# Reshaping a minibinder against a NifU family protein

The target is a bacterial NifU family protein.

Target sequence: MRLFRRRPDPEPLDELSESVKAAVDSIGPYARSHGGAIEFVSVEGRIARVRLKGACKGCPMSDITLRLALEKEMKNRELPIDKVEAV

Starting binder sequence: SPEEAAKRAMLRISARFNPNPFYIELVRSLLEDTPPKELVERFLEYAVEWYEKRGRRGKAERVRRILEEVRRSGDYGEIVRLYERLAEILSQ

Structure prediction before any mutation:
Amino acid sequence: MRLFRRRPDPEPLDELSESVKAAVDSIGPYARSHGGAIEFVSVEGRIARVRLKGACKGCPMSDITLRLALEKEMKNRELPIDKVEAV
Amino acid sequence: SPEEAAKRAMLRISARFNPNPFYIELVRSLLEDTPPKELVERFLEYAVEWYEKRGRRGKAERVRRILEEVRRSGDYGEIVRLYERLAEILSQ
Repeated sequence: MRLFRRRPDPEPLDELSESVKAAVDSIGPYARSHGGAIEFVSVEGRIARVRLKGACKGCPMSDITLRLALEKEMKNRELPIDKVEAV
Repeated sequence: SPEEAAKRAMLRISARFNPNPFYIELVRSLLEDTPPKELVERFLEYAVEWYEKRGRRGKAERVRRILEEVRRSGDYGEIVRLYERLAEILSQ
């Protein structure tokens, strides 16, 4: 009998959230190559929430363009997401 | 075509205000699947949100007025000029 569990895993994301995180992660290396970073935060209803870091954070052109590009990616993946919001 | 000319003009404007190749490629990709008017509307909507979230009411109001102009427009030349006005605001 094992008296101890393995280290607790983080709470699992639901299936939609996993798919959305994968879409966000697909852009991650690209953002990092340009001095920025983008991280998945959550899905609430039909809104995906992300966090922008580095060069992407304080630049409205980068922020807007990245969010729109992610929305396109989610449409391409047929995910039920209408909007990407930066937190 | 007038639509393709508008797309090329939008890319030239984008590169003038932000020459980063990553940014330009993202804009090009968006234009492949999105009509110019629709894309400019989305840029303006998000720009209003960006400025409002940061308390930049004067810029948010300027951007909102441009959005209203784009919504009423069906002319590619006018839409491109309105995109240029947005890019100027965003670059300040």

Nothing here is measured in a lab: every structure and every effect comes from a model's prediction of the interface.

## Charged contacts and neighbouring hydrophobic patches

R42Y, in binder helix 3, is predicted to be harmful relative to the starting design, which serves as the baseline. R42 lies against target L68 and forms a salt bridge with target E71. Tyrosine keeps the leucine contact but has no positive charge to offer the glutamate, which probably explains the loss. The replacement is dropped.

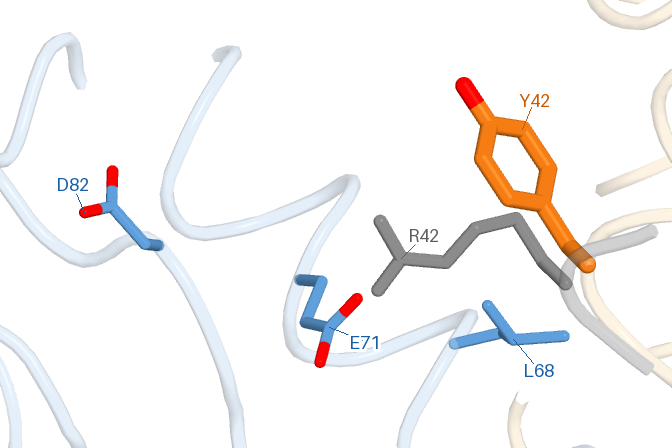
R42Y beside target L68, E71 and D82, with the old side chain in gray, the new one in orange and target residues in blue. Each close-up shows one of several predicted models, with close polar atoms joined by dashes; the text follows the consensus of the predictions, so the two can differ.

L30A+L90F is predicted to be damaging. In binder helix 2, L30 rests on target L68 and K72, which alanine no longer reaches. In helix 5, F90 meets the same target residues as the leucine did: P60, M61 and I64. Binder F22 and L26 also slip away from target L66. Lost packing or added bulk could be responsible, and neither replacement is kept.

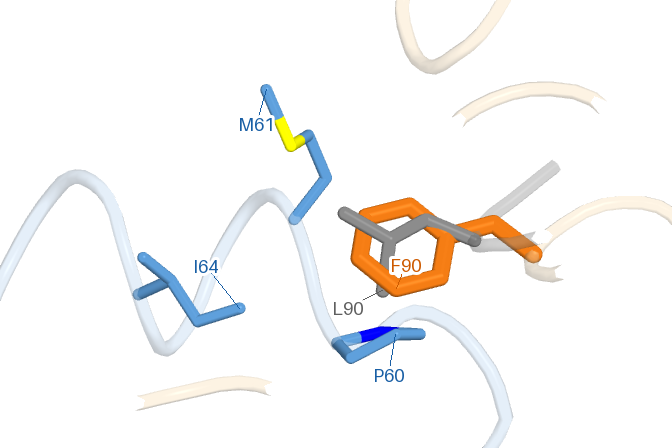
L90F with target P60, M61 and I64.

D33Q, in binder helix 2, is predicted to be harmless. Glutamine stays against target K72 but trades the salt bridge for a hydrogen bond to target N76, while binder S29 loses its hydrogen bonds to that lysine. These polar links appear replaceable. With no gain, the baseline stands.

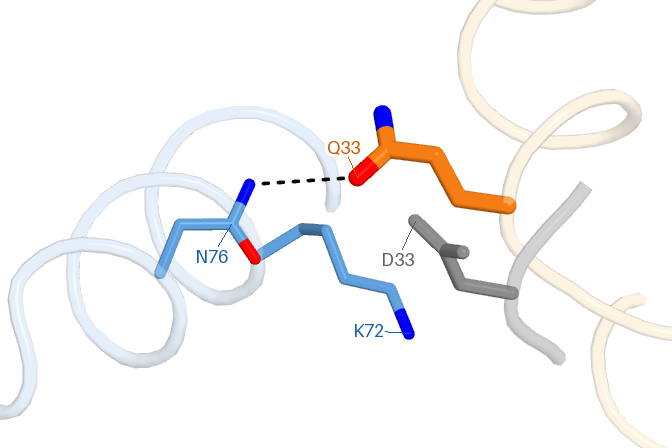
D33Q near target K72 and N76.

The mutant F22P+D33E+L90I is predicted to be tolerated. In binder helix 2, F22 covers target Y30, A31, H34 and L66, whereas proline meets Y30 and S33. Binder Y23 and L26 pick up target H34 and Y30, respectively, perhaps compensating. Binder E33 preserves the salt bridge to target K72, and I90 holds target P60 and M61 but not I64. The baseline is unchanged.

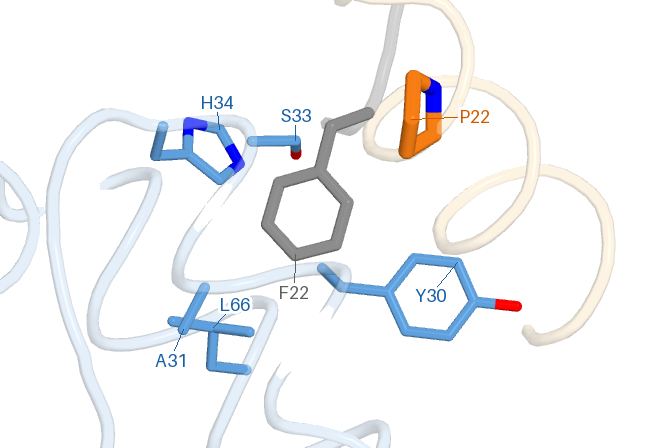
F22P among target Y30, A31, S33, H34 and L66.

R42E+A87L+L90D is predicted to be severely damaging and is discarded. The mutant cannot be placed reliably on the target, so only the old contacts offer clues. Binder E42 would face the like charge of target E71, and D90 would bring a carboxylate to the nonpolar patch of target P60, M61 and I64. Both are plausible penalties, though none of the three replacements is isolated.

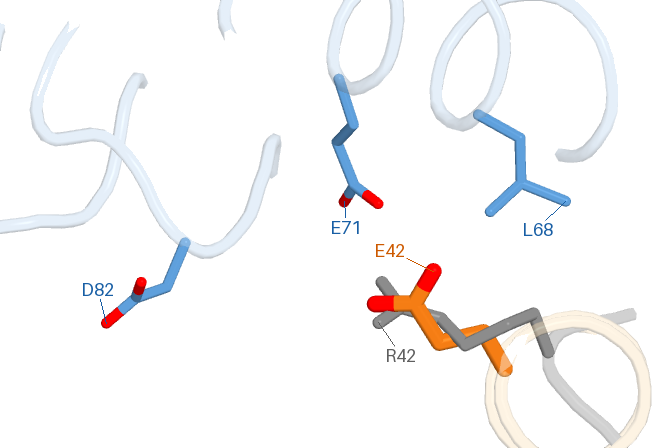
R42E laid onto the earlier design's pose, with target L68, E71 and D82.

F17Q+L26H+D33S is predicted to be very harmful. Binder L26 sits on target T65 and L66; the more polar histidine meets target I27, L66 and A69 instead. Binder S33 cannot form the salt bridge to target K72, and Q17 gives up a glancing contact with target M61. Since D33Q loses that bridge harmlessly, histidine in a hydrophobic spot is a likelier, but unproven, cause. The baseline stays.

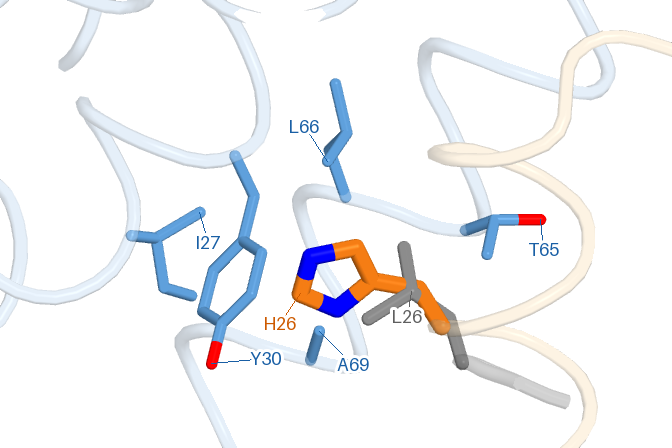
L26H with target I27, Y30, T65, L66 and A69.

Together, F22I+V27A is predicted to be harmful and is not adopted. Of the phenylalanine's partners, binder I22 retains only target Y30, while binder position 27 grazes target T65 before and after. The tolerated mutant carrying F22P sheds the same partners, so these contacts do not readily explain the decline.

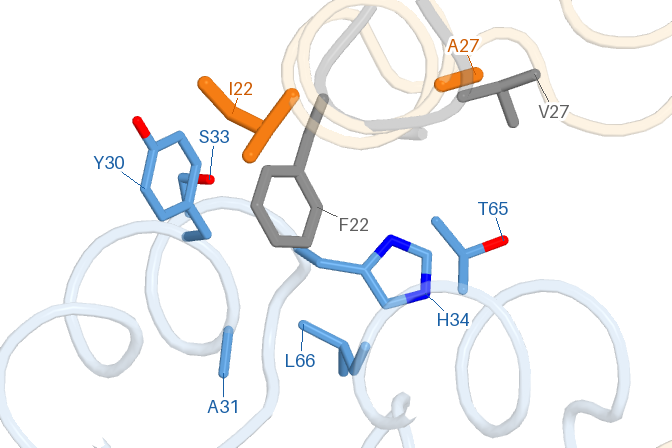
F22I+V27A near target Y30, A31, H34, T65 and L66.

## Binder helices 3 and 5

Y46F+Y51L+A87R is predicted to be strongly damaging. Binder Y46, in helix 3, stretches across target I64, R67, L68, E71 and K83 and hydrogen-bonds to E71. Lacking the hydroxyl, phenylalanine keeps only I64, R67 and L68. Binder positions 51 and 87 lose faint contacts with target P60 and M61, respectively. The missing hydrogen bond may matter, but the other replacements could contribute, and all are dropped.

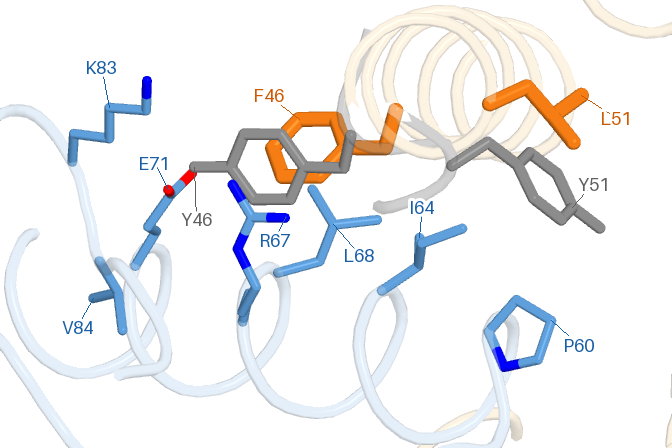
Y46F+Y51L with target P60, I64, R67, L68, E71 and K83.

On its own, L90V is predicted to be tolerated. The shorter side chain lets go of target I64 but stays on P60 and M61, and binder F43, Y83 and L86 close in on that methionine. A smaller aliphatic residue seems sufficient here, though the baseline keeps leucine.

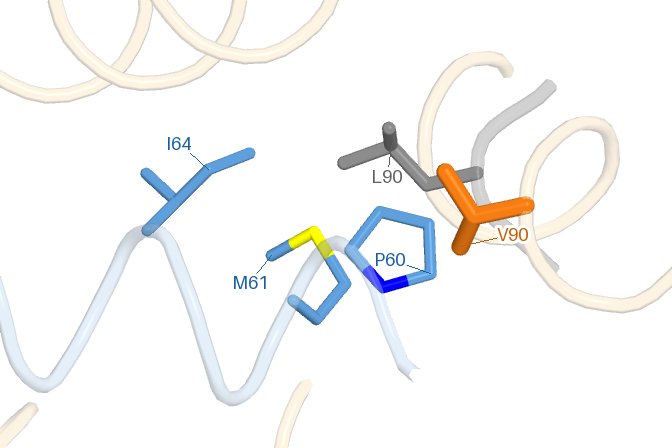
L90V beside target P60, M61 and I64.

Y46F+L90K is predicted to be highly damaging. Binder F46 again lacks the hydrogen bond to target E71, and now shifts toward target P60 and D63. Binder K90 makes no lasting contact, as might be expected of a charge facing a nonpolar patch. The salt bridge from binder E49 to target R67 also disappears. Either replacement could drive the decline, and neither is retained.

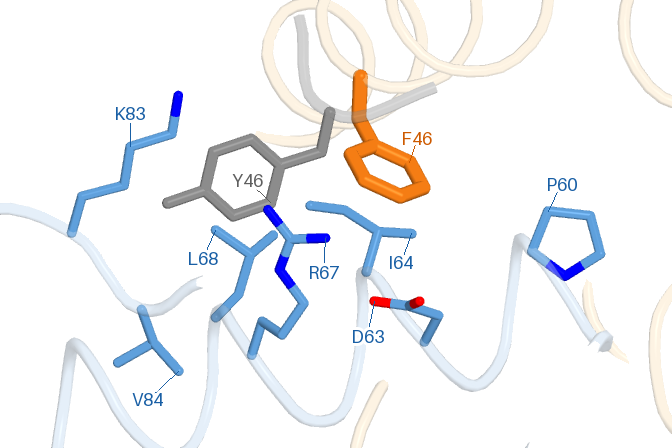
Y46F among target P60, D63, I64, R67 and L68.

The single replacement E49L is predicted to be very harmful. Binder E49, in helix 3, forms salt bridges with target R67 and K83, while leucine finds no stable partner. Binder L30 and L90 also lose target K72 and I64, respectively. The bridges apparently far outweigh any repulsion from nearby target E85, and the glutamate stays.

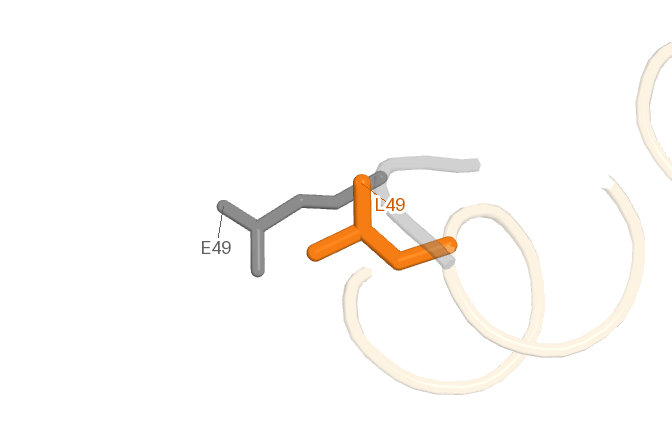
E49L, with the old binder laid onto the new pose and no target residue close enough to draw.

## The aromatic residues of binder helices 2 and 3

F22Y+W50Y is predicted to be advantageous and becomes the baseline. Binder Y22 lies on target Y30 and S33, leaving A31, H34 and L66. In helix 3, Y50 keeps target P60 and D63 but lacks the tryptophan's contact with G58 and hydrogen bond to D63. Meanwhile, binder N20 gains a hydrogen bond to the backbone of target S33, and binder L26 reaches target Y30 and A69. The benefit may come from this resettling, and cannot be assigned to either tyrosine alone.

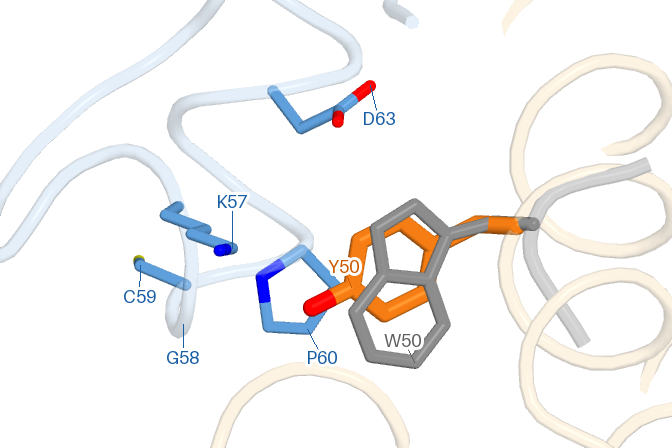
W50Y with target K57, G58, C59, P60 and D63.

Against this baseline, Y23S is predicted to be harmful. Binder Y23, in helix 2, covers target M61 and T65, whereas serine only brushes S62 and T65. New hydrogen bonds from binder Y46 to target R67 and V84 seem unable to make up for the missing ring. The tyrosine is retained.

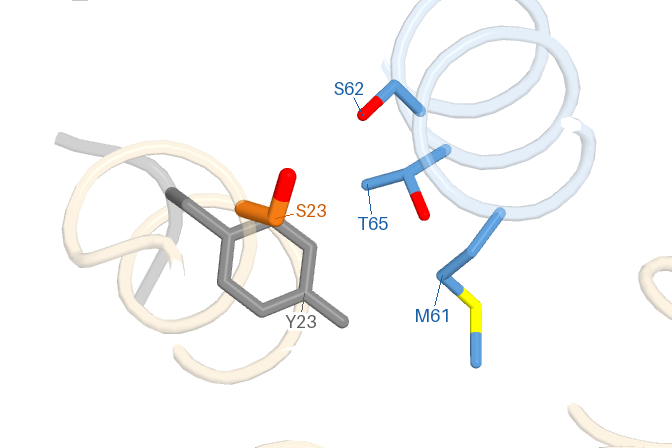
Y23S near target M61, S62 and T65.

In binder helix 3, F43H is predicted to be damaging. Phenylalanine rests on target I64, T65 and L68; histidine keeps I64 and L68. A smaller, more polar ring probably suits these aliphatic neighbours less well, and the baseline keeps F43.

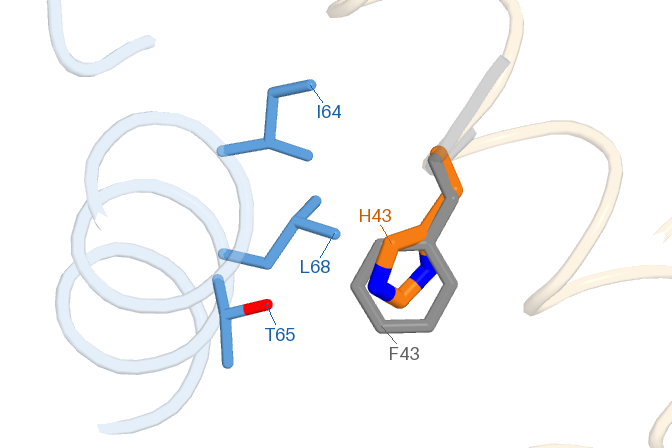
F43H beside target I64, T65 and L68.

## Around target M61

N18M, in the loop after binder helix 1, is predicted to be helpful. Asparagine only skims target H34 and M61, but methionine settles against both and also reaches S62. Binder Y23 gains contact with target S62 too. The longer, flexible, nonpolar side chain likely fills space that asparagine leaves open. M18 joins the baseline.

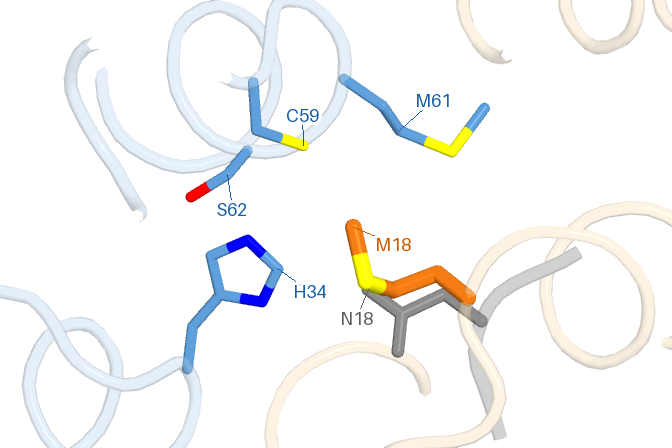
N18M with target H34, C59, M61 and S62.

S14F+F17Y+A87L is predicted to be advantageous and is carried forward. Beforehand, binder S14 and F17 in helix 1 have no persistent target contact, and A87 in helix 5 hardly reaches target M61. All three new side chains press against that methionine, suggesting that enclosing it pays off, although their shares are unknown. A87L also appears in the severely damaging R42E+A87L+L90D, which points to the acidic replacements as the likelier problem there.

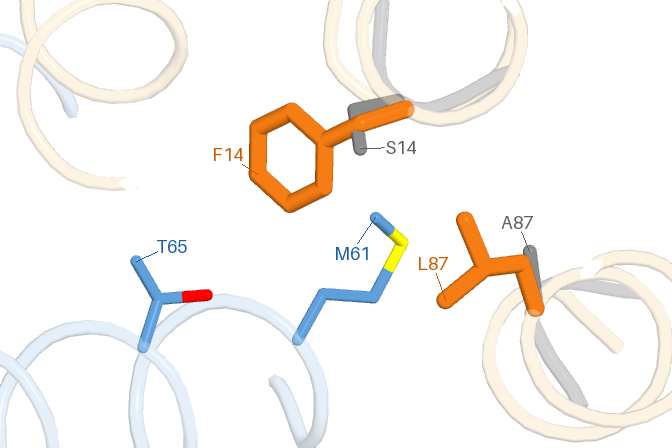
S14F+A87L near target M61 and T65.

## The whole interface

The best design carries S14F+F17Y+N18M+F22Y+W50Y+A87L. It is predicted to be far better than the start, and its interface is modelled with confidence.

Final binder sequence: SPEEAAKRAMLRIFARYMPNPYYIELVRSLLEDTPPKELVERFLEYAVEYYEKRGRRGKAERVRRILEEVRRSGDYGEIVRLYERLLEILSQ

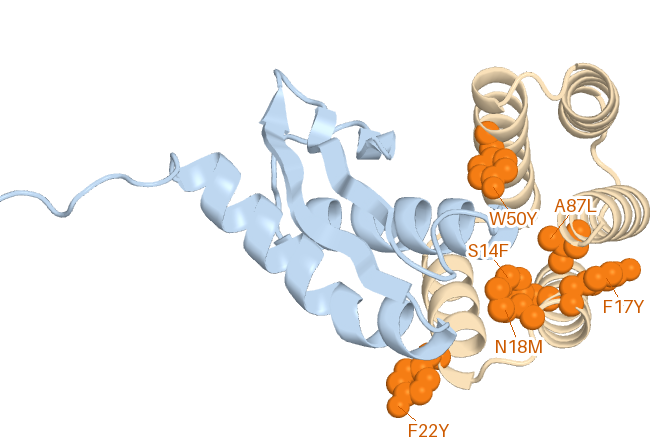
The final complex, with the target in pale blue, the binder in pale orange and side chains that differ from the start as orange spheres.

The predictions favor broad hydrophobic cover of the target helix running from P60 to L68. Target M61 is best surrounded by sizeable nonpolar or aromatic side chains, here binder F14, Y17, M18, L87 and L90. Along that helix, binder Y23 is preferred to serine and F43 to histidine. Leucines at binder positions 26 and 30 also look useful, though that evidence comes from combined replacements. Binder position 90 accepts leucine, isoleucine or valine, while both mutants with a charge there fare much worse.

Beside this core, the predictions favor complementary charges: binder E49 against target R67 and K83, and binder R42 against target E71. Binder Y46 probably needs its hydroxyl for the same glutamate. Binder position 33 is more forgiving, and tyrosines at 22 and 50 are favored as a pair. The changes to avoid are breaking the salt bridges of binder helix 3, stripping large side chains from the core, and placing polar or charged groups on the target's nonpolar surface.